The target was the acyl carrier protein from Actinomycetes.

Target sequence: MADRQYIVESVQQRLREVVPDLREETLDADKDLREFAGFDSLGVLEILVWLESEFSLVIPDEELNIDNFSSVGKMADYVVDHR

Starting antibody Fv, numbered sequentially along each chain: VH: QVQLVQSGAEVKKPGSSVKVSCKASGGSISNFGISWVRQAPGQGLEWMGWISLELGRTNYAQKFQGRVIITADESSNTAYMELNSLKSEDTAVYYCAKDHGPELRGGLLIYYGAMDIWGQGTMVTVSS VL: DIVLTQTPLSLPVSLGDQASISCRSSQSLLHRLQPNQLHWYLQKPGQSPKLLIYKVSDRASGVPDRFSGSGSGTDFTLKISRVEAEDLGVYFCSQGTVGYPITFGAGTKLELK

Computed backbone of the complex, before any changes:
Amino acid sequence: MADRQYIVESVQQRLREVVPDLREETLDADKDLREFAGFDSLGVLEILVWLESEFSLVIPDEELNIDNFSSVGKMADYVVDHR
Amino acid sequence: QVQLVQSGAEVKKPGSSVKVSCKASGGSISNFGISWVRQAPGQGLEWMGWISLELGRTNYAQKFQGRVIITADESSNTAYMELNSLKSEDTAVYYCAKDHGPELRGGLLIYYGAMDIWGQGTMVTVSS
Amino acid sequence: DIVLTQTPLSLPVSLGDQASISCRSSQSLLHRLQPNQLHWYLQKPGQSPKLLIYKVSDRASGVPDRFSGSGSGTDFTLKISRVEAEDLGVYFCSQGTVGYPITFGAGTKLELK
């Protein structure tokens, strides 16, 4: 099982790859990603597809919303809590 | 039902630009994505890019990055595709097309990439 | 980019025949949150393409039930149970969401023998 720091770093790298507005950003774990235009339904869906595959998760539809995944920290906590 | 009507045929010289319009009726372009697809004579279909005013997004195929500009104007309910630095290889019919989505899945908007309504096409001929 | 390979490129038929067209993807299209986004279009001579099938198997509005789609992962099939004259033309498969490059197969021409 990957530790939280590994998950944080993996998520940061993936976000920089798929959301161009984040490519040059320092992505502190608690930074609100909703501030960036590219962090919308399409960008979030792309990240969540990757998150499910990378960490062998299933995210139920009722949890598929931008607010649940609005920071690197929230994404990492979700992985830790559902692995 | 949504309908898409495109501007008329154009004849252009190499090195010039063309801007094709795509006017929607029966629905607002604020509510669906518009793709641009071209077809050279006797050839297949080639996706150029897409715009969603709802998401505030524009995406382009890598082949056209730097030469294509896709925009939309809510007040006229019209999308536009501008292709710059035209070459003879750009001779084609240019289509606009409405995406079938979006649909909600949980709190996320899902776009299918399926183009359910197409404009009539605009022939652009590039010749010296 | 994901390459879609259609076979055959030309499919001669008689009216009333069954027809089957294959579309193979260079990568798996199987995603739980983004289900197989593989679509089929018909383009008749002199016309714009028309959506027939989206998401592998869902018929678009007004498309007769003699058209069916199937497949998963890398292999997808369009079937026509009884070909009619209005079915003649070029069939294209496509893949992708608008957030990624959309690509098309090269087309399959359905034509009379």

All structures and effects on binding were predicted by a computer model, not measured.

## Design 1: heavy G107Q

Heavy Gly107, which shared a backbone hydrogen bond with target Leu64, became glutamine. Predicted binding was essentially unchanged, and the starting design was retained. The bond survived, and the new side chain rested against target Asn65, apparently adding little.

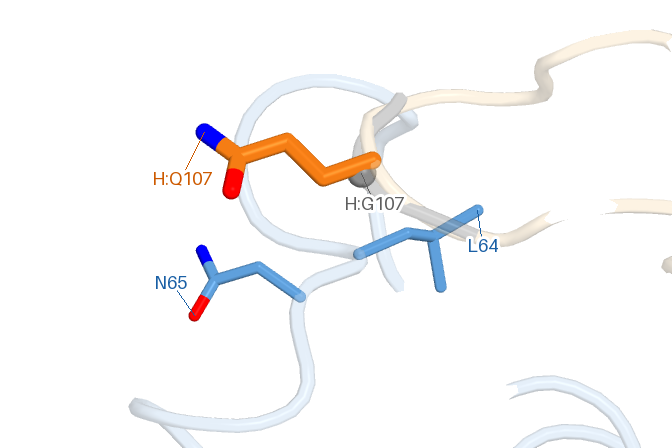
Heavy G107Q near target Leu64 and Asn65, with the old side chain gray, the new one orange and target residues blue. Only one of the repeated predictions is pictured each time, with dashes for its possible hydrogen bonds; only those that persist from model to model count as bonds in the text.

## Design 2: light Q34M

Methionine replaced light Gln34, which lay against target Leu45 and Val49. Predicted affinity rose, making this the best design so far. Met34 touched only Leu45, while heavy Leu55 lost contact with target Leu42. A nonpolar side chain probably suited this hydrophobic helix face better than an amide.

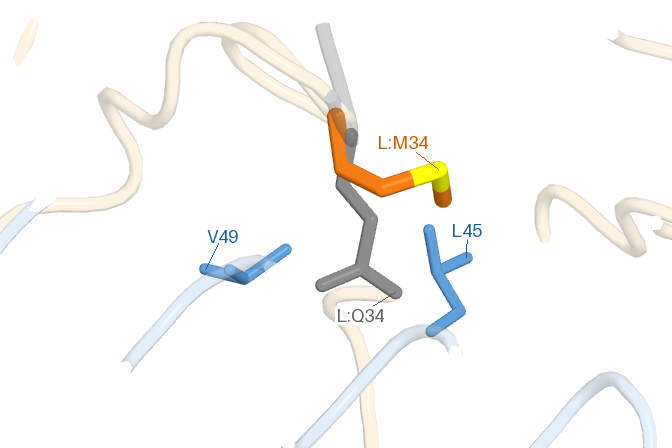
Light Q34M beside target Leu45 and Val49.

## Design 3: light L33S

Light Leu33, nestled among target Leu45, Leu48, Val49, Glu52 and Leu64, was changed to serine. Computed binding went down sharply. Ser33 made only a backbone hydrogen bond to Glu52, and neighboring light Arg32 lost its salt bridge to that residue. Serine was presumably too small and polar to cover this largely hydrophobic patch.

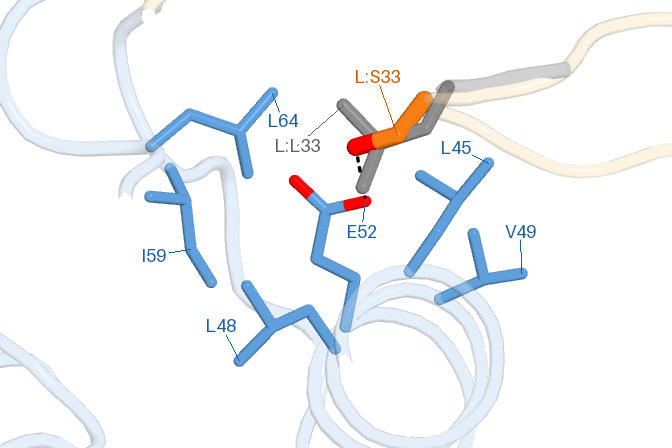
Light L33S among target Leu45, Leu48, Val49, Glu52 and Leu64.

## Design 4: heavy R105N

Heavy Arg105 formed a salt bridge with target Asp61 and leaned on target Leu64. Substituting asparagine brought a large predicted loss. The complex could not be modelled reliably, although a short, neutral amide would plausibly replace neither the charge nor the nonpolar reach of arginine.

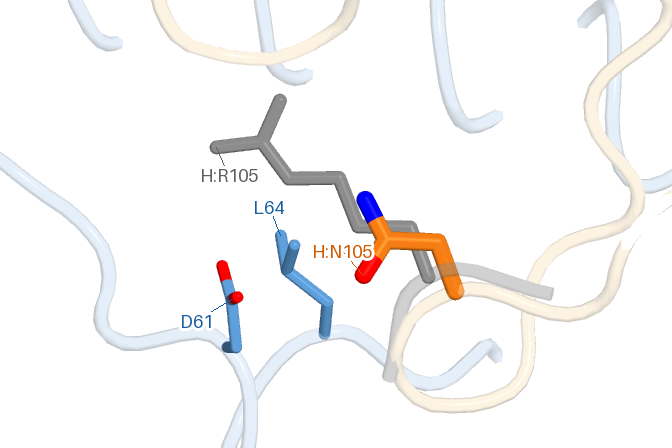
Heavy R105N with target Asp61 and Leu64.

## Design 5: light V98L and P101R

Two mutations were made in CDR-L3: light Val98, touching target Leu45 and Glu46, became leucine, and light Pro101, with no stable target contact, became arginine. Predicted binding improved, and both were carried forward. Leu98 kept the valine's partners, Arg101 formed a salt bridge with Glu46, and heavy Leu55 regained target Leu42. The charge pair may have helped, but neither mutation was tested alone.

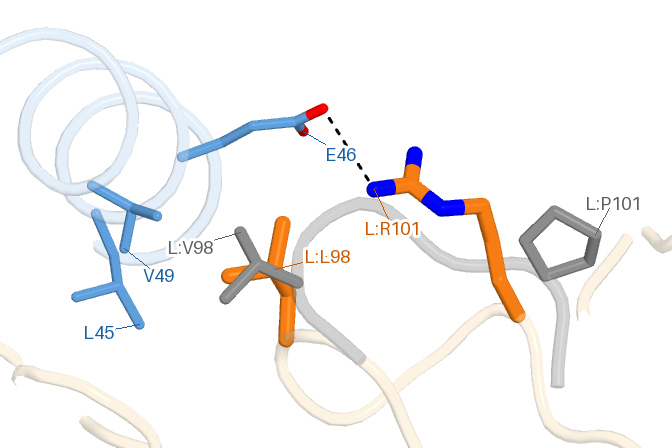
Light V98L and P101R near target Leu45, Glu46 and Val49.

## Design 6: heavy Y112P

Proline replaced heavy Tyr112, a CDR-H3 residue without a persistent target contact. Predicted affinity fell steeply. Pro112 made no such contact either; light Leu98 lost target Leu45, while heavy Leu55 gained target Asp40. These shifts hardly explained the result, and proline may instead have distorted the loop.

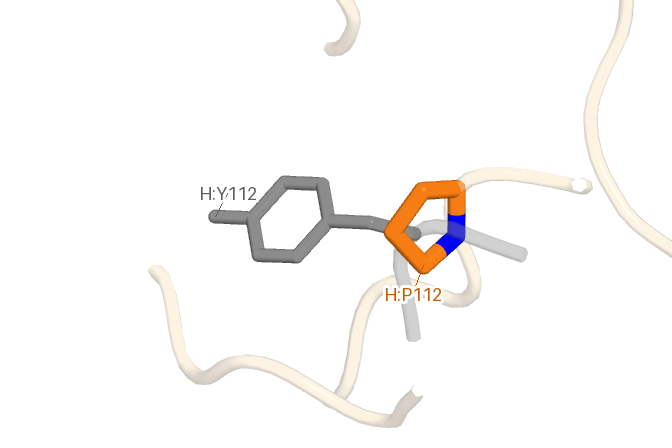
Heavy Y112P, with no target residue close enough to draw.

## Design 7: heavy R105L

Heavy Arg105, the partner of target Asp61 and Leu64, was next changed to leucine. The design was far inferior by the score. Leu105 still touched Leu64 but lost Asp61, and the salt bridge from light Arg101 to target Glu46 also disappeared. In this background, nonpolar contact apparently could not make up for the lost charge pairs.

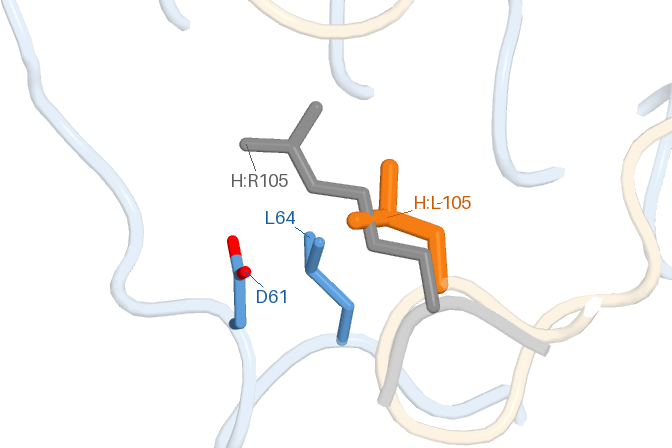
Heavy R105L beside target Asp61 and Leu64.

## Design 8: heavy R57S

In CDR-H2, heavy Arg57 paired with target Asp40 and lay against target Leu42. With serine in its place, predicted binding was greatly reduced. Ser57 only grazed Asp40, suggesting that the position needed arginine's length, its positive charge, or both.

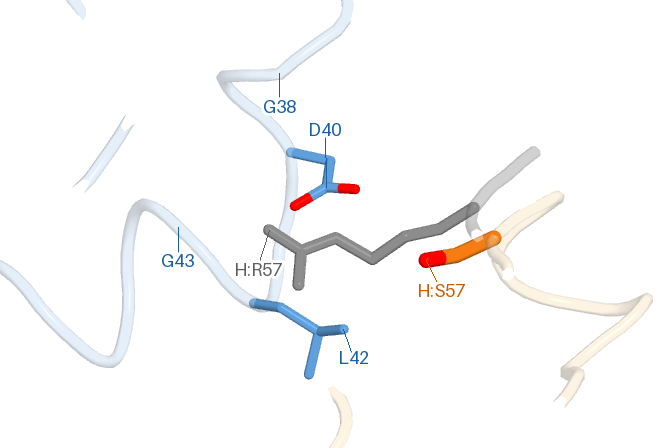
Heavy R57S near target Gly38, Asp40, Leu42 and Gly43.

## Design 9: heavy R105L and G107Q

Two earlier mutations were combined, replacing heavy Arg105, which contacted target Asp61 and Leu64, and heavy Gly107, which bonded to the Leu64 backbone. A large predicted loss followed. Gln107 again reached target Asn65, but the Asp61 salt bridge was gone, and light Leu98 and Tyr100 lost their target contacts. Glutamine evidently did not compensate for the missing arginine.

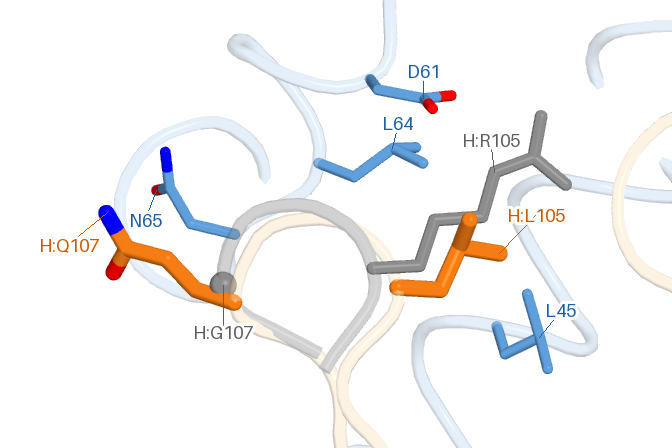
Heavy R105L and G107Q with target Leu45, Asp61, Leu64 and Asn65.

## Design 10: heavy L109H

Histidine replaced heavy Leu109, whose backbone was hydrogen-bonded to target Ser41. Computed binding went down. That bond remained, but light Leu98 lost target Leu45 and light Arg101 lost target Glu46. The leucine side chain may have helped position the neighboring loops.

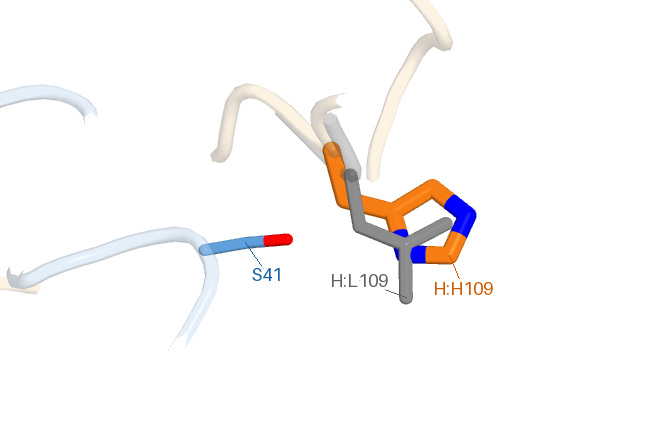
Heavy L109H next to target Ser41.

## Design 11: light L33R and L98M

Light Leu33, in the patch around target Leu48 and Val49, became arginine, while light Leu98, against target Leu45 and Glu46, became methionine. Predicted affinity fell far below that of the best design so far. No dependable arrangement of the complex emerged. Placing a charge in a hydrophobic patch was a plausible cause, though the methionine's share was unknown.

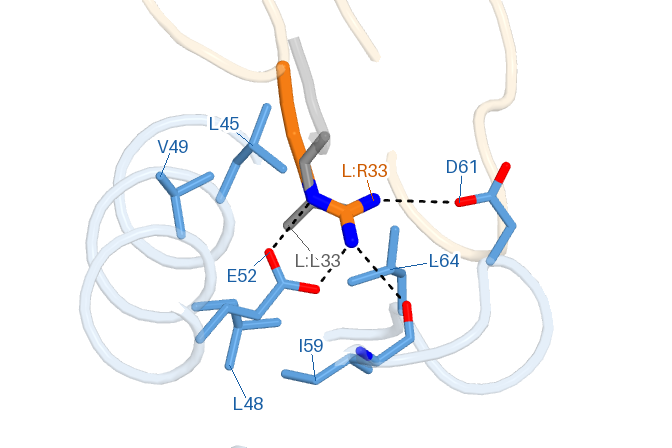
Light L33R among target Leu45, Leu48, Val49, Glu52 and Leu64.

## Design 12: light L33G and Y100F

Glycine replaced light Leu33 in the same patch, and phenylalanine replaced light Tyr100, which touched target Leu42. Predicted binding was much reduced. Gly33 made only a backbone hydrogen bond to target Glu52, light Arg32 lost its salt bridge, and Phe100 shifted to target Leu45 and Val49. The resemblance to L33S pointed to the missing leucine, without excluding a cost from Y100F.

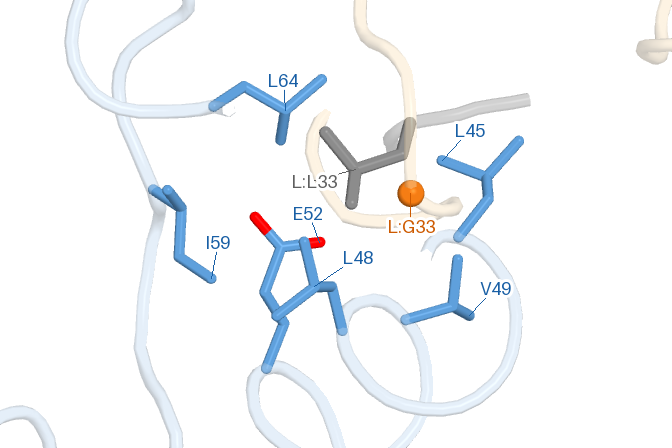
Light L33G with target Leu45, Leu48, Val49, Glu52 and Leu64.

## Design 13: heavy L108I

Heavy Leu108, which contacted target Ser41, Val44, Leu45, Leu64 and Asn65, was exchanged for its isomer, isoleucine. Computed binding dropped sharply. Ile108 missed Leu45 and Asn65, heavy Ile110 also lost Leu45, and light Arg101 lost its salt bridge. Branching nearer the backbone probably fitted this site poorly, despite similar hydrophobicity.

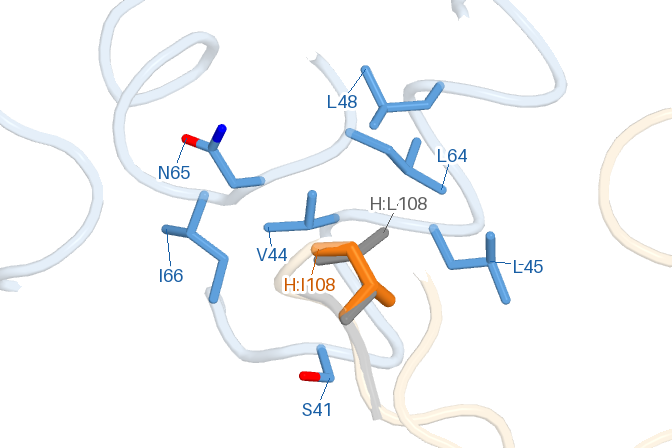
Heavy L108I among target Ser41, Val44, Leu45, Leu64 and Asn65.

## Design 14: heavy L109P and light L98S

Heavy Leu109, bonded through its backbone to target Ser41, became proline, and light Leu98, touching target Leu45 and Glu46, became serine. By the score, the pair was far inferior. Pro109 touched Ser41 without the hydrogen bond, Ser98 had no lasting target contact, and light Arg101 lost Glu46. Proline's lack of a backbone NH and serine's small size could both have contributed.

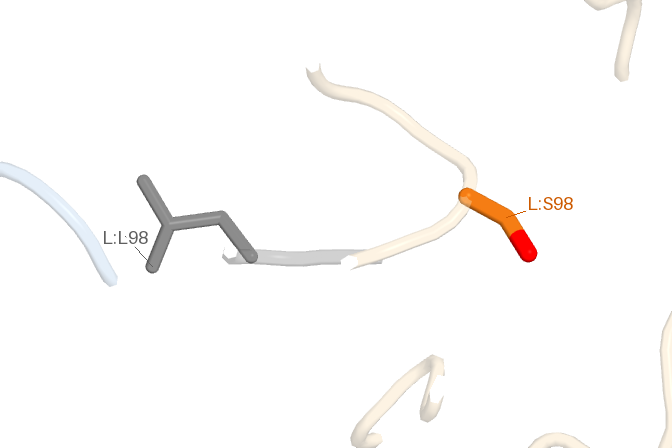
Light L98S, with the old binder overlaid on the new pose and no target residue near enough to draw.

## Design 15: heavy R105L and light G96L

Leucines replaced heavy Arg105, which engaged target Asp61 and Leu64, and light Gly96, which had no stable target contact. Predicted affinity rose, and both mutations were kept. Leu105 touched only Leu64, and Leu96 gained no consistent target partner. Light Leu98 traded target Leu45 for Val49, and light Arg101 lost its salt bridge. Since R105L alone had caused a large predicted loss, G96L made the difference, perhaps by reshaping the packing between loops; direct contacts did not explain it.

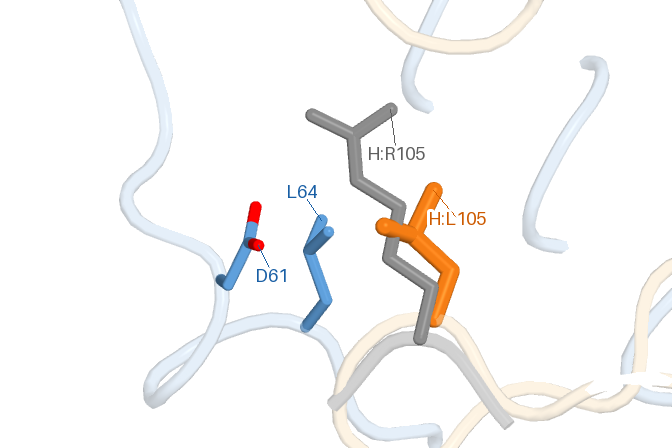
Heavy R105L near target Asp61 and Leu64.

## What the predictions favored

Design 15 was the best overall and far superior to the start by the score. It carried heavy R105L and light Q34M, G96L, V98L and P101R.

Final sequence: VH: QVQLVQSGAEVKKPGSSVKVSCKASGGSISNFGISWVRQAPGQGLEWMGWISLELGRTNYAQKFQGRVIITADESSNTAYMELNSLKSEDTAVYYCAKDHGPELLGGLLIYYGAMDIWGQGTMVTVSS VL: DIVLTQTPLSLPVSLGDQASISCRSSQSLLHRLMPNQLHWYLQKPGQSPKLLIYKVSDRASGVPDRFSGSGSGTDFTLKISRVEAEDLGVYFCSQLTLGYRITFGAGTKLELK

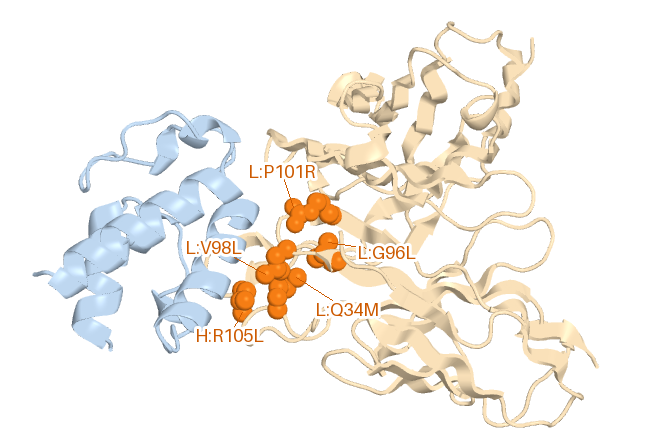
The final complex, with the target pale blue, the binder pale orange and side chains that differ from the start as orange spheres.

The predictions favored close hydrophobic packing on the target surface around Leu45, Val49 and Leu64, with leucine at light 33 and heavy 108 and methionine at light 34. Polar contacts flanked this core: heavy Arg57 paired with target Asp40, light Arg32 paired with target Glu52, and the backbones of heavy Gly107 and Leu109 bonded to target Leu64 and Ser41, respectively.

Other preferences depended on context. Light Leu98 and Arg101 were favored as a pair, although the Arg101 salt bridge did not persist. Heavy 105 favored arginine unless leucine there was accompanied by light Leu96. The predictions argued against small or charged residues at light 33, serine at heavy 57, isoleucine at heavy 108, histidine at heavy 109, and proline at heavy 112 and possibly heavy 109.